# Reading a Binder Interface on a Cytochrome c Domain

## The target and its site

The target is a bacterial protein containing a cytochrome c domain, a fold that typically holds heme through a CXXCH motif.

Target sequence: MRLAVGALLLPSVVLAQGDPAKGKDLYAKHCAGCHGLSGKGDGPAAAAISPKPTDFSNKGYMAGLKDQYLFDLVQKGGAAMGKSPLIIPFGKKLKDGEIRDVNAYVRSLGR

The site combines a helical stretch from A28 to C34, loop residues L37, P44, A45 and I49, helix residue A48, and a second region running from P85 to K93. Much of it is small or nonpolar: alanines, prolines, leucines and isoleucines. H30, K29, K92 and K93 add polar and positively charged character.

The binder is a 71-residue minibinder that meets this surface mainly through its helices 3 and 4.

Starting binder sequence: MDEKAKEEFLKFALEIVRENGGNEEMIEKVKKIIEAFNSSEELKALVNYLEDLKDSGFEEEVFKILEKLGQ

A model of the two together, with the target as the first chain:
């Protein structure tokens, strides 16, 4: 039987995916200070901040977080999202695509 | 550990100490931070985060983080 050849006119679905290979260097630069190079919440700043940085290797916890929520948190920062102000806003430093790349890399740390 | 990474950390951190009225005890705490890390990558990641935090208007929090890390 033929599959319905519905033209998907939603290129925005493609734009929801980031490139984790491009996200790796951005993560090392901007996120690893708190979350650690391996994403375990054990970065060099972790002992001095509260609350403790999220452990991104926890697949169960990370699977419960929506991609849009993670995007908004990185773009707008923790204070704007009712979370820690030490999660600083990156909307002025990173393009939207770069935020998606970082978050794709973060997702790869839980896999 | 890379000597350049140490120099960049010290330059950044001692400027924070000076701008926020830190004393010789705070300078010693900053120096202890270098000894706590085994890799230049960790020290660079720390500097990068603290620079981002300062750029976001949280310099007082940068000072507090340095103080705690140097305990």
């Amino acid at each position: 039987m033929r599959l319905a050849v519905g033209a998907l006119l939603l290129p925005s679905v493609v734009l929801a995916q980031g490139d984790p290979a491009k996200g790796k260097d951005l993560y090392a630069k901007h996120c690893a200070g708190c979350h650690g190079l391996s994403g375990k919440g054990d970065g060099p700043a972790a002992a001095a901040i509260s609350p403790k940085p999220t452990d991104f290797s926890n697949k169960g916890y990370m699977a419960g977080l929506k991609d849009q929520y993670l995007f908004d948190l990185v773009q707008k920062g923790g204070a704007a999202m009712g979370k820690s102000p030490l999660i600083i806003p990156f909307g002025k430093k990173l393009k939207d695509g770069e935020i998606r790349d970082v978050n794709a890399y973060v997702r790869s740390l839980g896999r | 550990m890379d000597e350049k990474a140490k120099e960049e950390f010290l330059k950044f951190a001692l400027e924070i100490v000076r701008e926020n009225g830190g004393n010789e005890e705070m300078i010693e705490k900053v120096k202890k931070i270098i000894e706590a890390f085994n890799s230049s990558e960790e020290l660079k990641a720390l500097v990068n985060y603290l620079e981002d935090l300062k750029d976001s208007g949280f310099e007082e929090e940068v000072f507090k983080i340095l103080e705690k890390l140097g305990q």

Every structure and every binding effect described here is computed, not measured, and may be wrong. Each mutant is compared with the reference, meaning the best design so far; a mutant predicted to bind better becomes the new reference.

## Helix 3 and the loops beside it

The first mutant carries A45M. Binder A45, on helix 3, is a small residue packed against target A32. Regarding the target, the A45M variant is predicted to be as good a binder as the reference, which stays as it was. M45 keeps A32 and also reaches target L37 and P44, while binder S56 loses its contact with I88. The longer nonpolar side chain probably suits this surface, but the extra contacts bring no predicted gain.

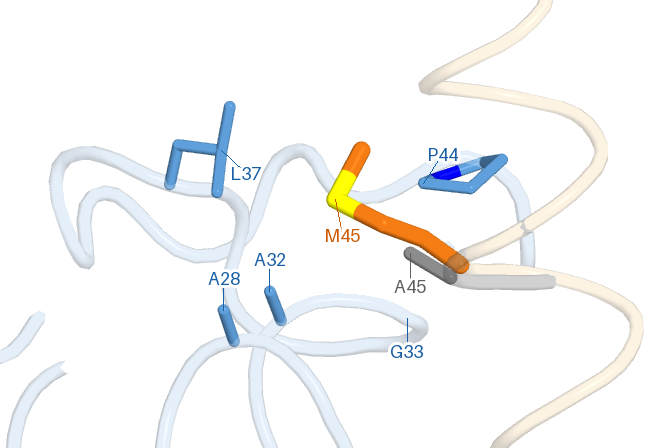
Close-up of A45M, with the old side chain in gray, the new one in orange, and target residues A28, A32, G33, L37 and P44 in blue. Each close-up shows one of several predicted models, with close polar atoms joined by dashes; a bond that most other predictions lack is treated as absent in the text.

The next mutant combines F37T, N48Y, I65E and K68Y. In the reference, loop residue F37 packs on target P44, and N48 on helix 3 packs on K29. On helix 4, I65 touches target A48 and I49, and K68 touches A48. Grafting these four substitutions onto the reference is predicted to loosen its grip on the target severely, so they are dropped. The model no longer places the binder reliably, leaving no new contacts to interpret. Placing a charged glutamate where I65 met nonpolar residues may contribute, but the four effects cannot be separated.

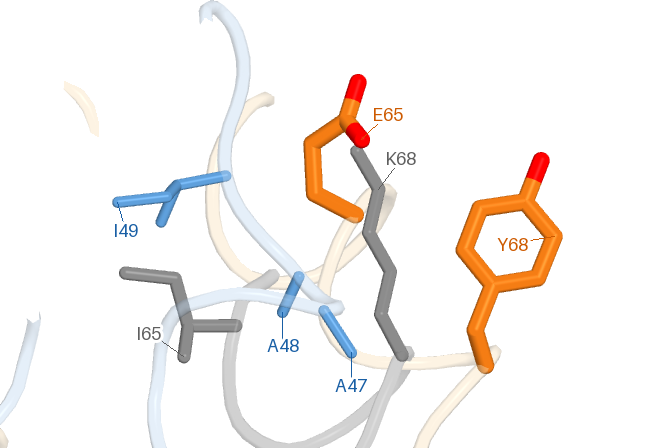
Close-up of I65E and K68Y, laid onto the earlier design's pose, with target residues A47, A48 and I49.

F58M changes a single loop residue, whose aromatic ring packs on target P85. The interface with the target after F58M is plausibly more stable, according to the prediction, and M58 enters the reference. The new side chain still packs on P85, so the contacts alone do not explain the gain.

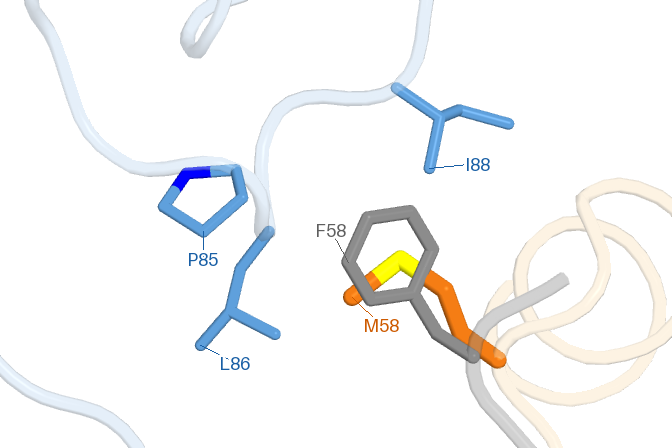
Close-up of F58M, with target residues P85, L86 and I88.

## Across helices 3 and 4

This mutant joins F37M, A45V, I65W and L69H. F37 packs on target P44, A45 on A32, I65 on A48 and I49, and helix 4 residue L69 on A48. With these substitutions, the binder is predicted to hold the target far less firmly, and the reference is kept. The whole pose shifts. M37 stays on P44 and V45 gains G33 and P44, but W65 moves to P85 and L86, and H69 only grazes S50. Binder M58 also leaves P85. The larger tryptophan may not fit where isoleucine sat, though any of the four could be responsible.

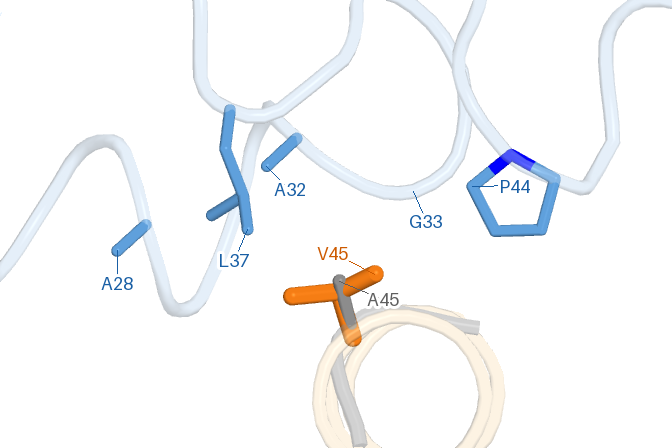
Close-up of A45V, with target residues A28, A32, G33, L37 and P44.

Y49F and S56F come together, both on helix 3. Y49 packs on target C34 and A45, and its side chain hydrogen-bonds to the backbone of L86; S56 makes only slight contact with I88. The outcome of the pair for engagement of the target is a predicted improvement, and both substitutions are carried forward. F49 keeps its packing but loses the hydrogen bond, while F56 now packs on I88, P89 and K92. The larger nonpolar surface of F56 plausibly helps, although the pair does not show how much each substitution contributes.

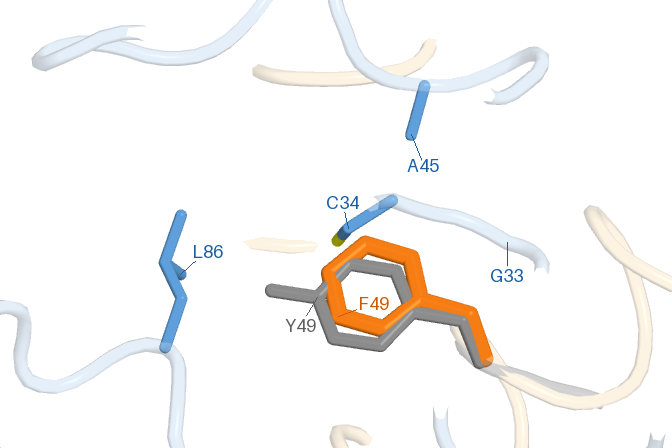
Close-up of Y49F, with target residues G33, C34, A45 and L86.

A45F, D52S, L53V and I65V are tried next. A45 packs on target A32, L53 on L86 and I65 on I49. D52 hydrogen-bonds to H30, packs on I88 and forms a salt bridge with K93. Regarding the target, this variant is predicted to be a far worse binder than the reference, which remains in place. No dependable pose survives to show new contacts. Serine cannot supply the negative charge that D52 offers K93, which may be part of the loss, but the other three changes are just as much in play.

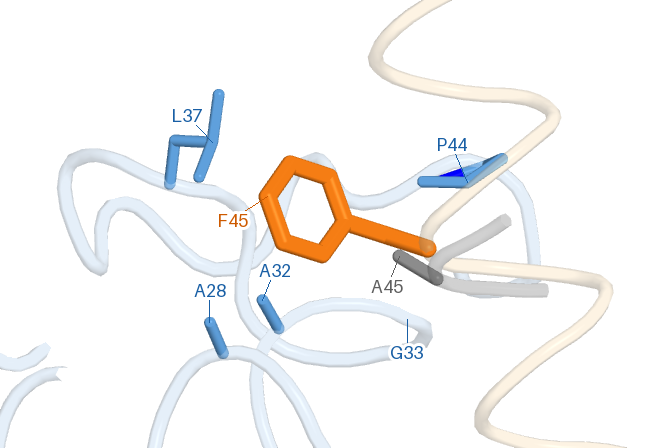
Close-up of A45F, with target residues A28, A32, G33, L37 and P44.

## Positions away from the contact surface

G70A lies near the end of helix 4, where G70 makes no lasting contact with the target. Grafting G70A onto the reference is predicted to leave its grip on the target unchanged, and the substitution is not kept. A70 makes no lasting contact either, which fits the result.

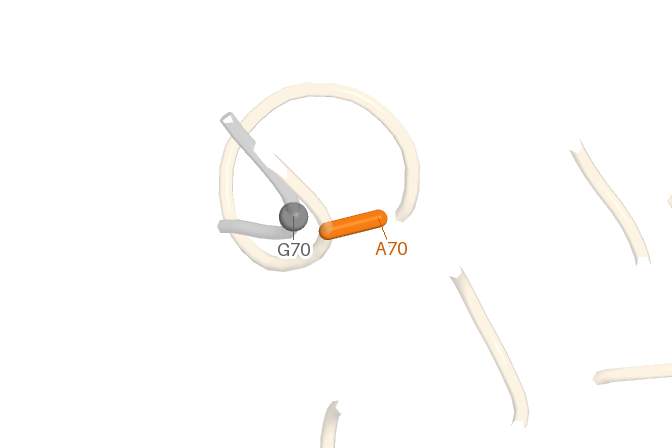
Close-up of G70A, where no target residue is close enough to be drawn.

G70A returns alongside N23S, N38D and V47F. N23 and N38 are in loops and V47 is on helix 3; none of the four original residues has a steady target contact. The interface with the target after this combination is plausibly more stable, again as a prediction, and all four substitutions join the reference. None of the new side chains touches the target steadily, so direct contacts do not explain the gain. An effect on the binder's own fold is possible, but unproven.

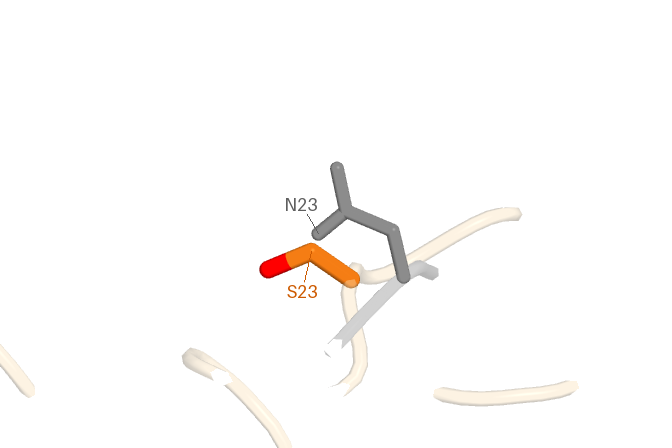
Close-up of N23S, where no target residue is close enough to be drawn.

## The aromatic and charged face of helix 3

Now A45Y, F49Y, D52E and K68Y are combined. A45 packs on target A32, F49 on C34 and A45, and K68 on A48. D52 hydrogen-bonds to H30, contacts I88 and K93, and forms a salt bridge with K93. With the four substitutions, the binder is predicted to hold the target far less firmly, so the reference does not change. Y49 regains the hydrogen bond to the L86 backbone, E52 keeps its polar partners, and Y45 and Y68 add contacts. Yet N48 loses K29, L53 loses L86, and D55 loses its salt bridge with K93. The bulkier side chains may disturb these neighbors, but no single substitution can be blamed.

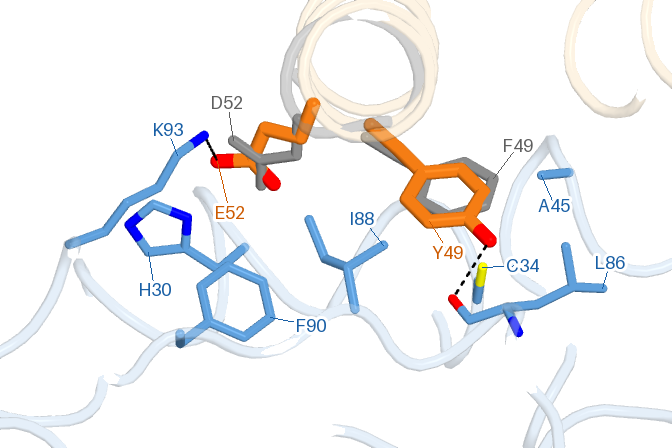
Close-up of D52E and F49Y, with target residues H30, C34, A45, L86, I88, F90 and K93.

L46Y and E61G affect both helices. L46 packs on target P44 and A45, while E61 on helix 4 packs on L86. The outcome of the pair for engagement of the target is a large predicted loss, and neither substitution is kept. Y46 retains both of its contacts, but G61 has no steady one, and L69 comes away from A48. Glycine has no side chain to replace E61's contact, a likely contributor, though L46Y is not cleared.

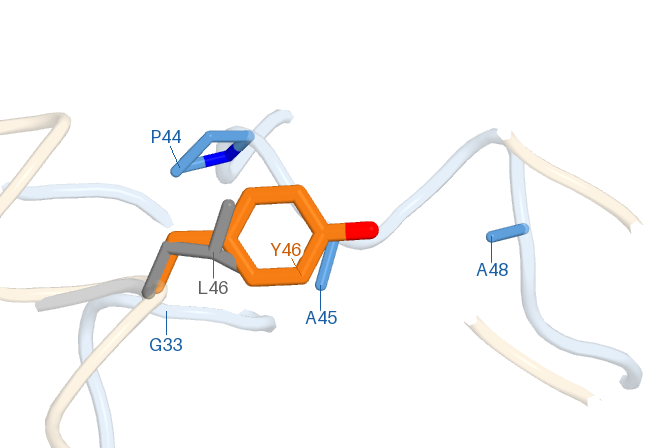
Close-up of L46Y, with target residues G33, P44, A45 and A48.

F37M is now tested alone, replacing the ring that packs on target P44. Regarding the target, the F37M variant is predicted to be as good a binder as the reference, which keeps its phenylalanine. M37 only brushes P44, suggesting that close packing here contributes little on its own.

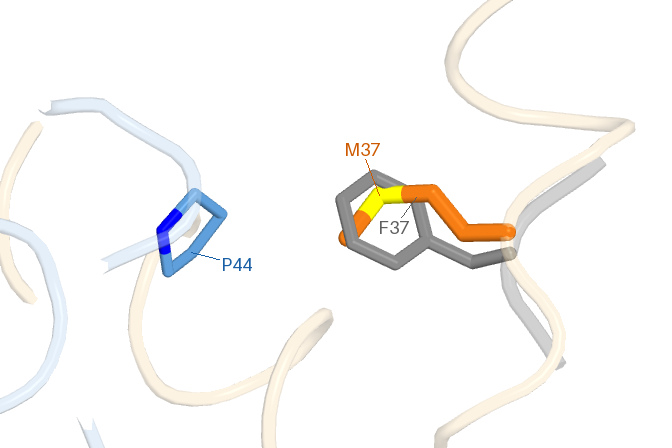
Close-up of F37M, with target residue P44.

D52Y isolates the position that bonds to target H30 and pairs with K93. Grafting D52Y onto the reference is predicted to loosen its grip on the target severely, and aspartate stays. Y52 packs on I88, F90 and K93, and its side chain hydrogen-bonds to the backbone of P89. However, the H30 bond and the salt bridge are gone, as is D55's salt bridge with K93. Tyrosine lacks aspartate's negative charge, so its added contacts probably do not compensate.

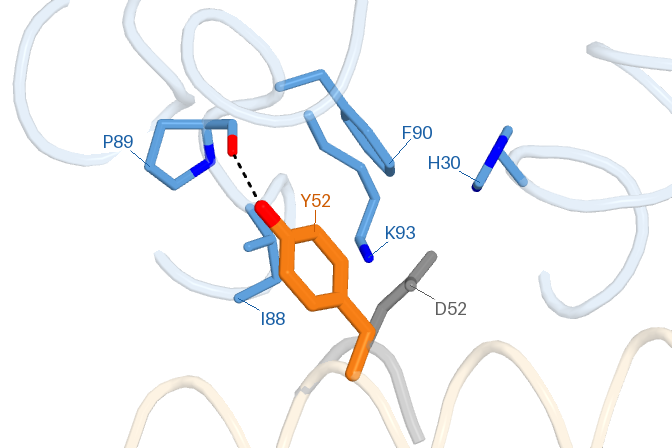
Close-up of D52Y, with target residues H30, I88, P89, F90 and K93.

## Around L86 and P89

L53V and F56M alter two nonpolar residues: L53 packs on target L86, and F56 on I88, P89 and K92. The interface with the target after this pair is plausibly far less stable, by prediction, and the reference stands. V53 still meets L86, but M56 keeps only P89. Elsewhere, F37 leaves P44 and D52 loses its bond to H30. Reduced nonpolar contact around F56 may matter, but the two changes remain entangled.

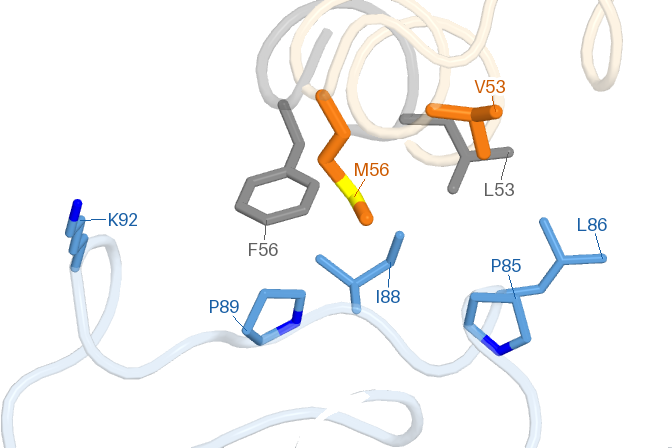
Close-up of F56M and L53V, with target residues P85, L86, I88, P89 and K92.

L53S tests that leucine alone. With L53S, the binder is predicted to hold the target far less firmly, and L53 is retained. S53 has no steady target contact, and F37, L46 and F49 also lose contacts. A small, polar serine is a poor substitute for leucine beside nonpolar L86, which probably accounts for much of the loss.

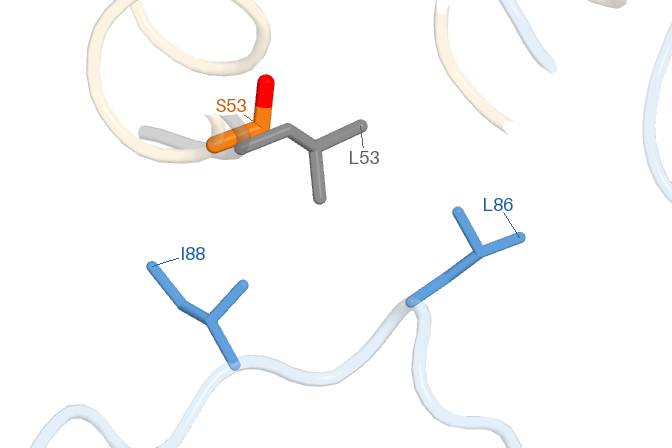
Close-up of L53S, with target residues L86 and I88.

## Around A32 and A48

A45K and K68R change the residues packed on target A32 and A48, respectively. The outcome of the pair for engagement of the target is a large predicted loss, and the reference is unchanged. K45 touches A32, L37 and P44, while R68 stays on A48 and its side chain hydrogen-bonds to that residue's backbone. More contacts do not mean better binding here. The charge on K45 may be poorly suited to nonpolar neighbors, but K68R could also contribute.

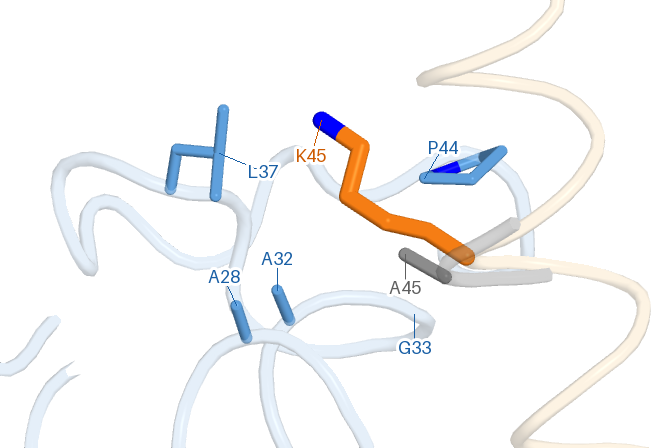
Close-up of A45K, with target residues A28, A32, G33, L37 and P44.

F37Y, E42Q, I65S and L69I form another combination. F37 packs on target P44, E42 lightly touches L37 and P44, I65 packs on I49, and L69 on A48. Regarding the target, this variant is predicted to be a far worse binder than the reference, so none of its changes is adopted. Y37 holds P44, but Q42 only skims P44, S65 only skims A48, and I69 makes just slight contact with P44, A45 and A48. Serine's small, polar side chain probably weakens the nonpolar contact at 65, though the loss belongs to the group.

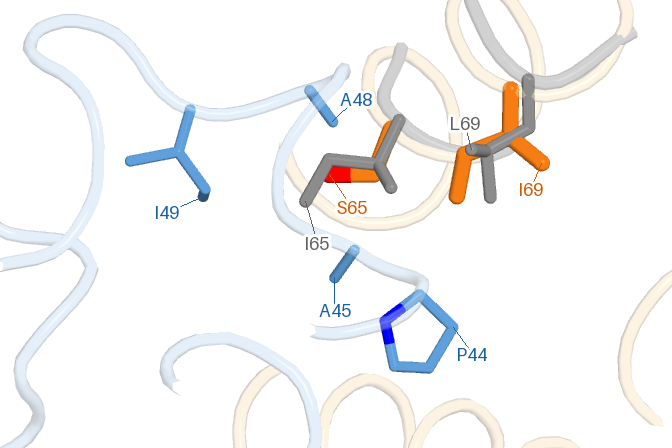
Close-up of L69I and I65S, with target residues P44, A45, A48 and I49.

The best design is therefore the reference that carries N23S, N38D, V47F, Y49F, S56F, F58M and G70A. It is predicted to bind far better than the starting design.

Final binder sequence: MDEKAKEEFLKFALEIVRENGGSEEMIEKVKKIIEAFDSSEELKALFNFLEDLKDFGMEEEVFKILEKLAQ

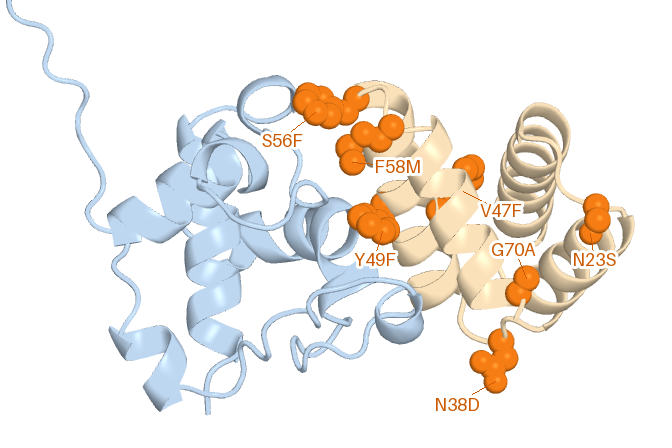
The whole final complex, with the target in pale blue, the binder in pale orange, and the side chains that differ from the start as orange spheres.

## What this target wants from a binder

The predictions favor a nonpolar helix 3 with a negative charge placed to meet H30 and K93. The clearest lessons come from single substitutions: keep leucine at 53 to pack on L86, and aspartate at 52 for H30 and K93. Glutamate at 52 preserved those polar contacts but appeared only in a losing combination, so it remains unsettled. D55 also pairs with K93 in the final model, but was never substituted.

Position 45, facing A32, accepts alanine or methionine. Valine, phenylalanine, tyrosine and lysine all appeared in losing groups, so bulk or charge there is a risk, not a proven fault. F37 can become methionine without a predicted cost.

Phenylalanines at 49 and 56 arrived together in a better design; F56 offers broad contact with I88, P89 and K92. Methionine at 58 is favored over phenylalanine, for reasons the contacts do not reveal.

On helix 4, the safest course is to keep I65, K68 and L69 near A48 and I49, and E61 against L86. Every change tried at these positions came in a losing combination, so the individual costs are unknown. Finally, avoid judging a substitution by its contact count alone: D52Y gained partners and still lost ground, while substitutions away from the target accompanied a predicted gain.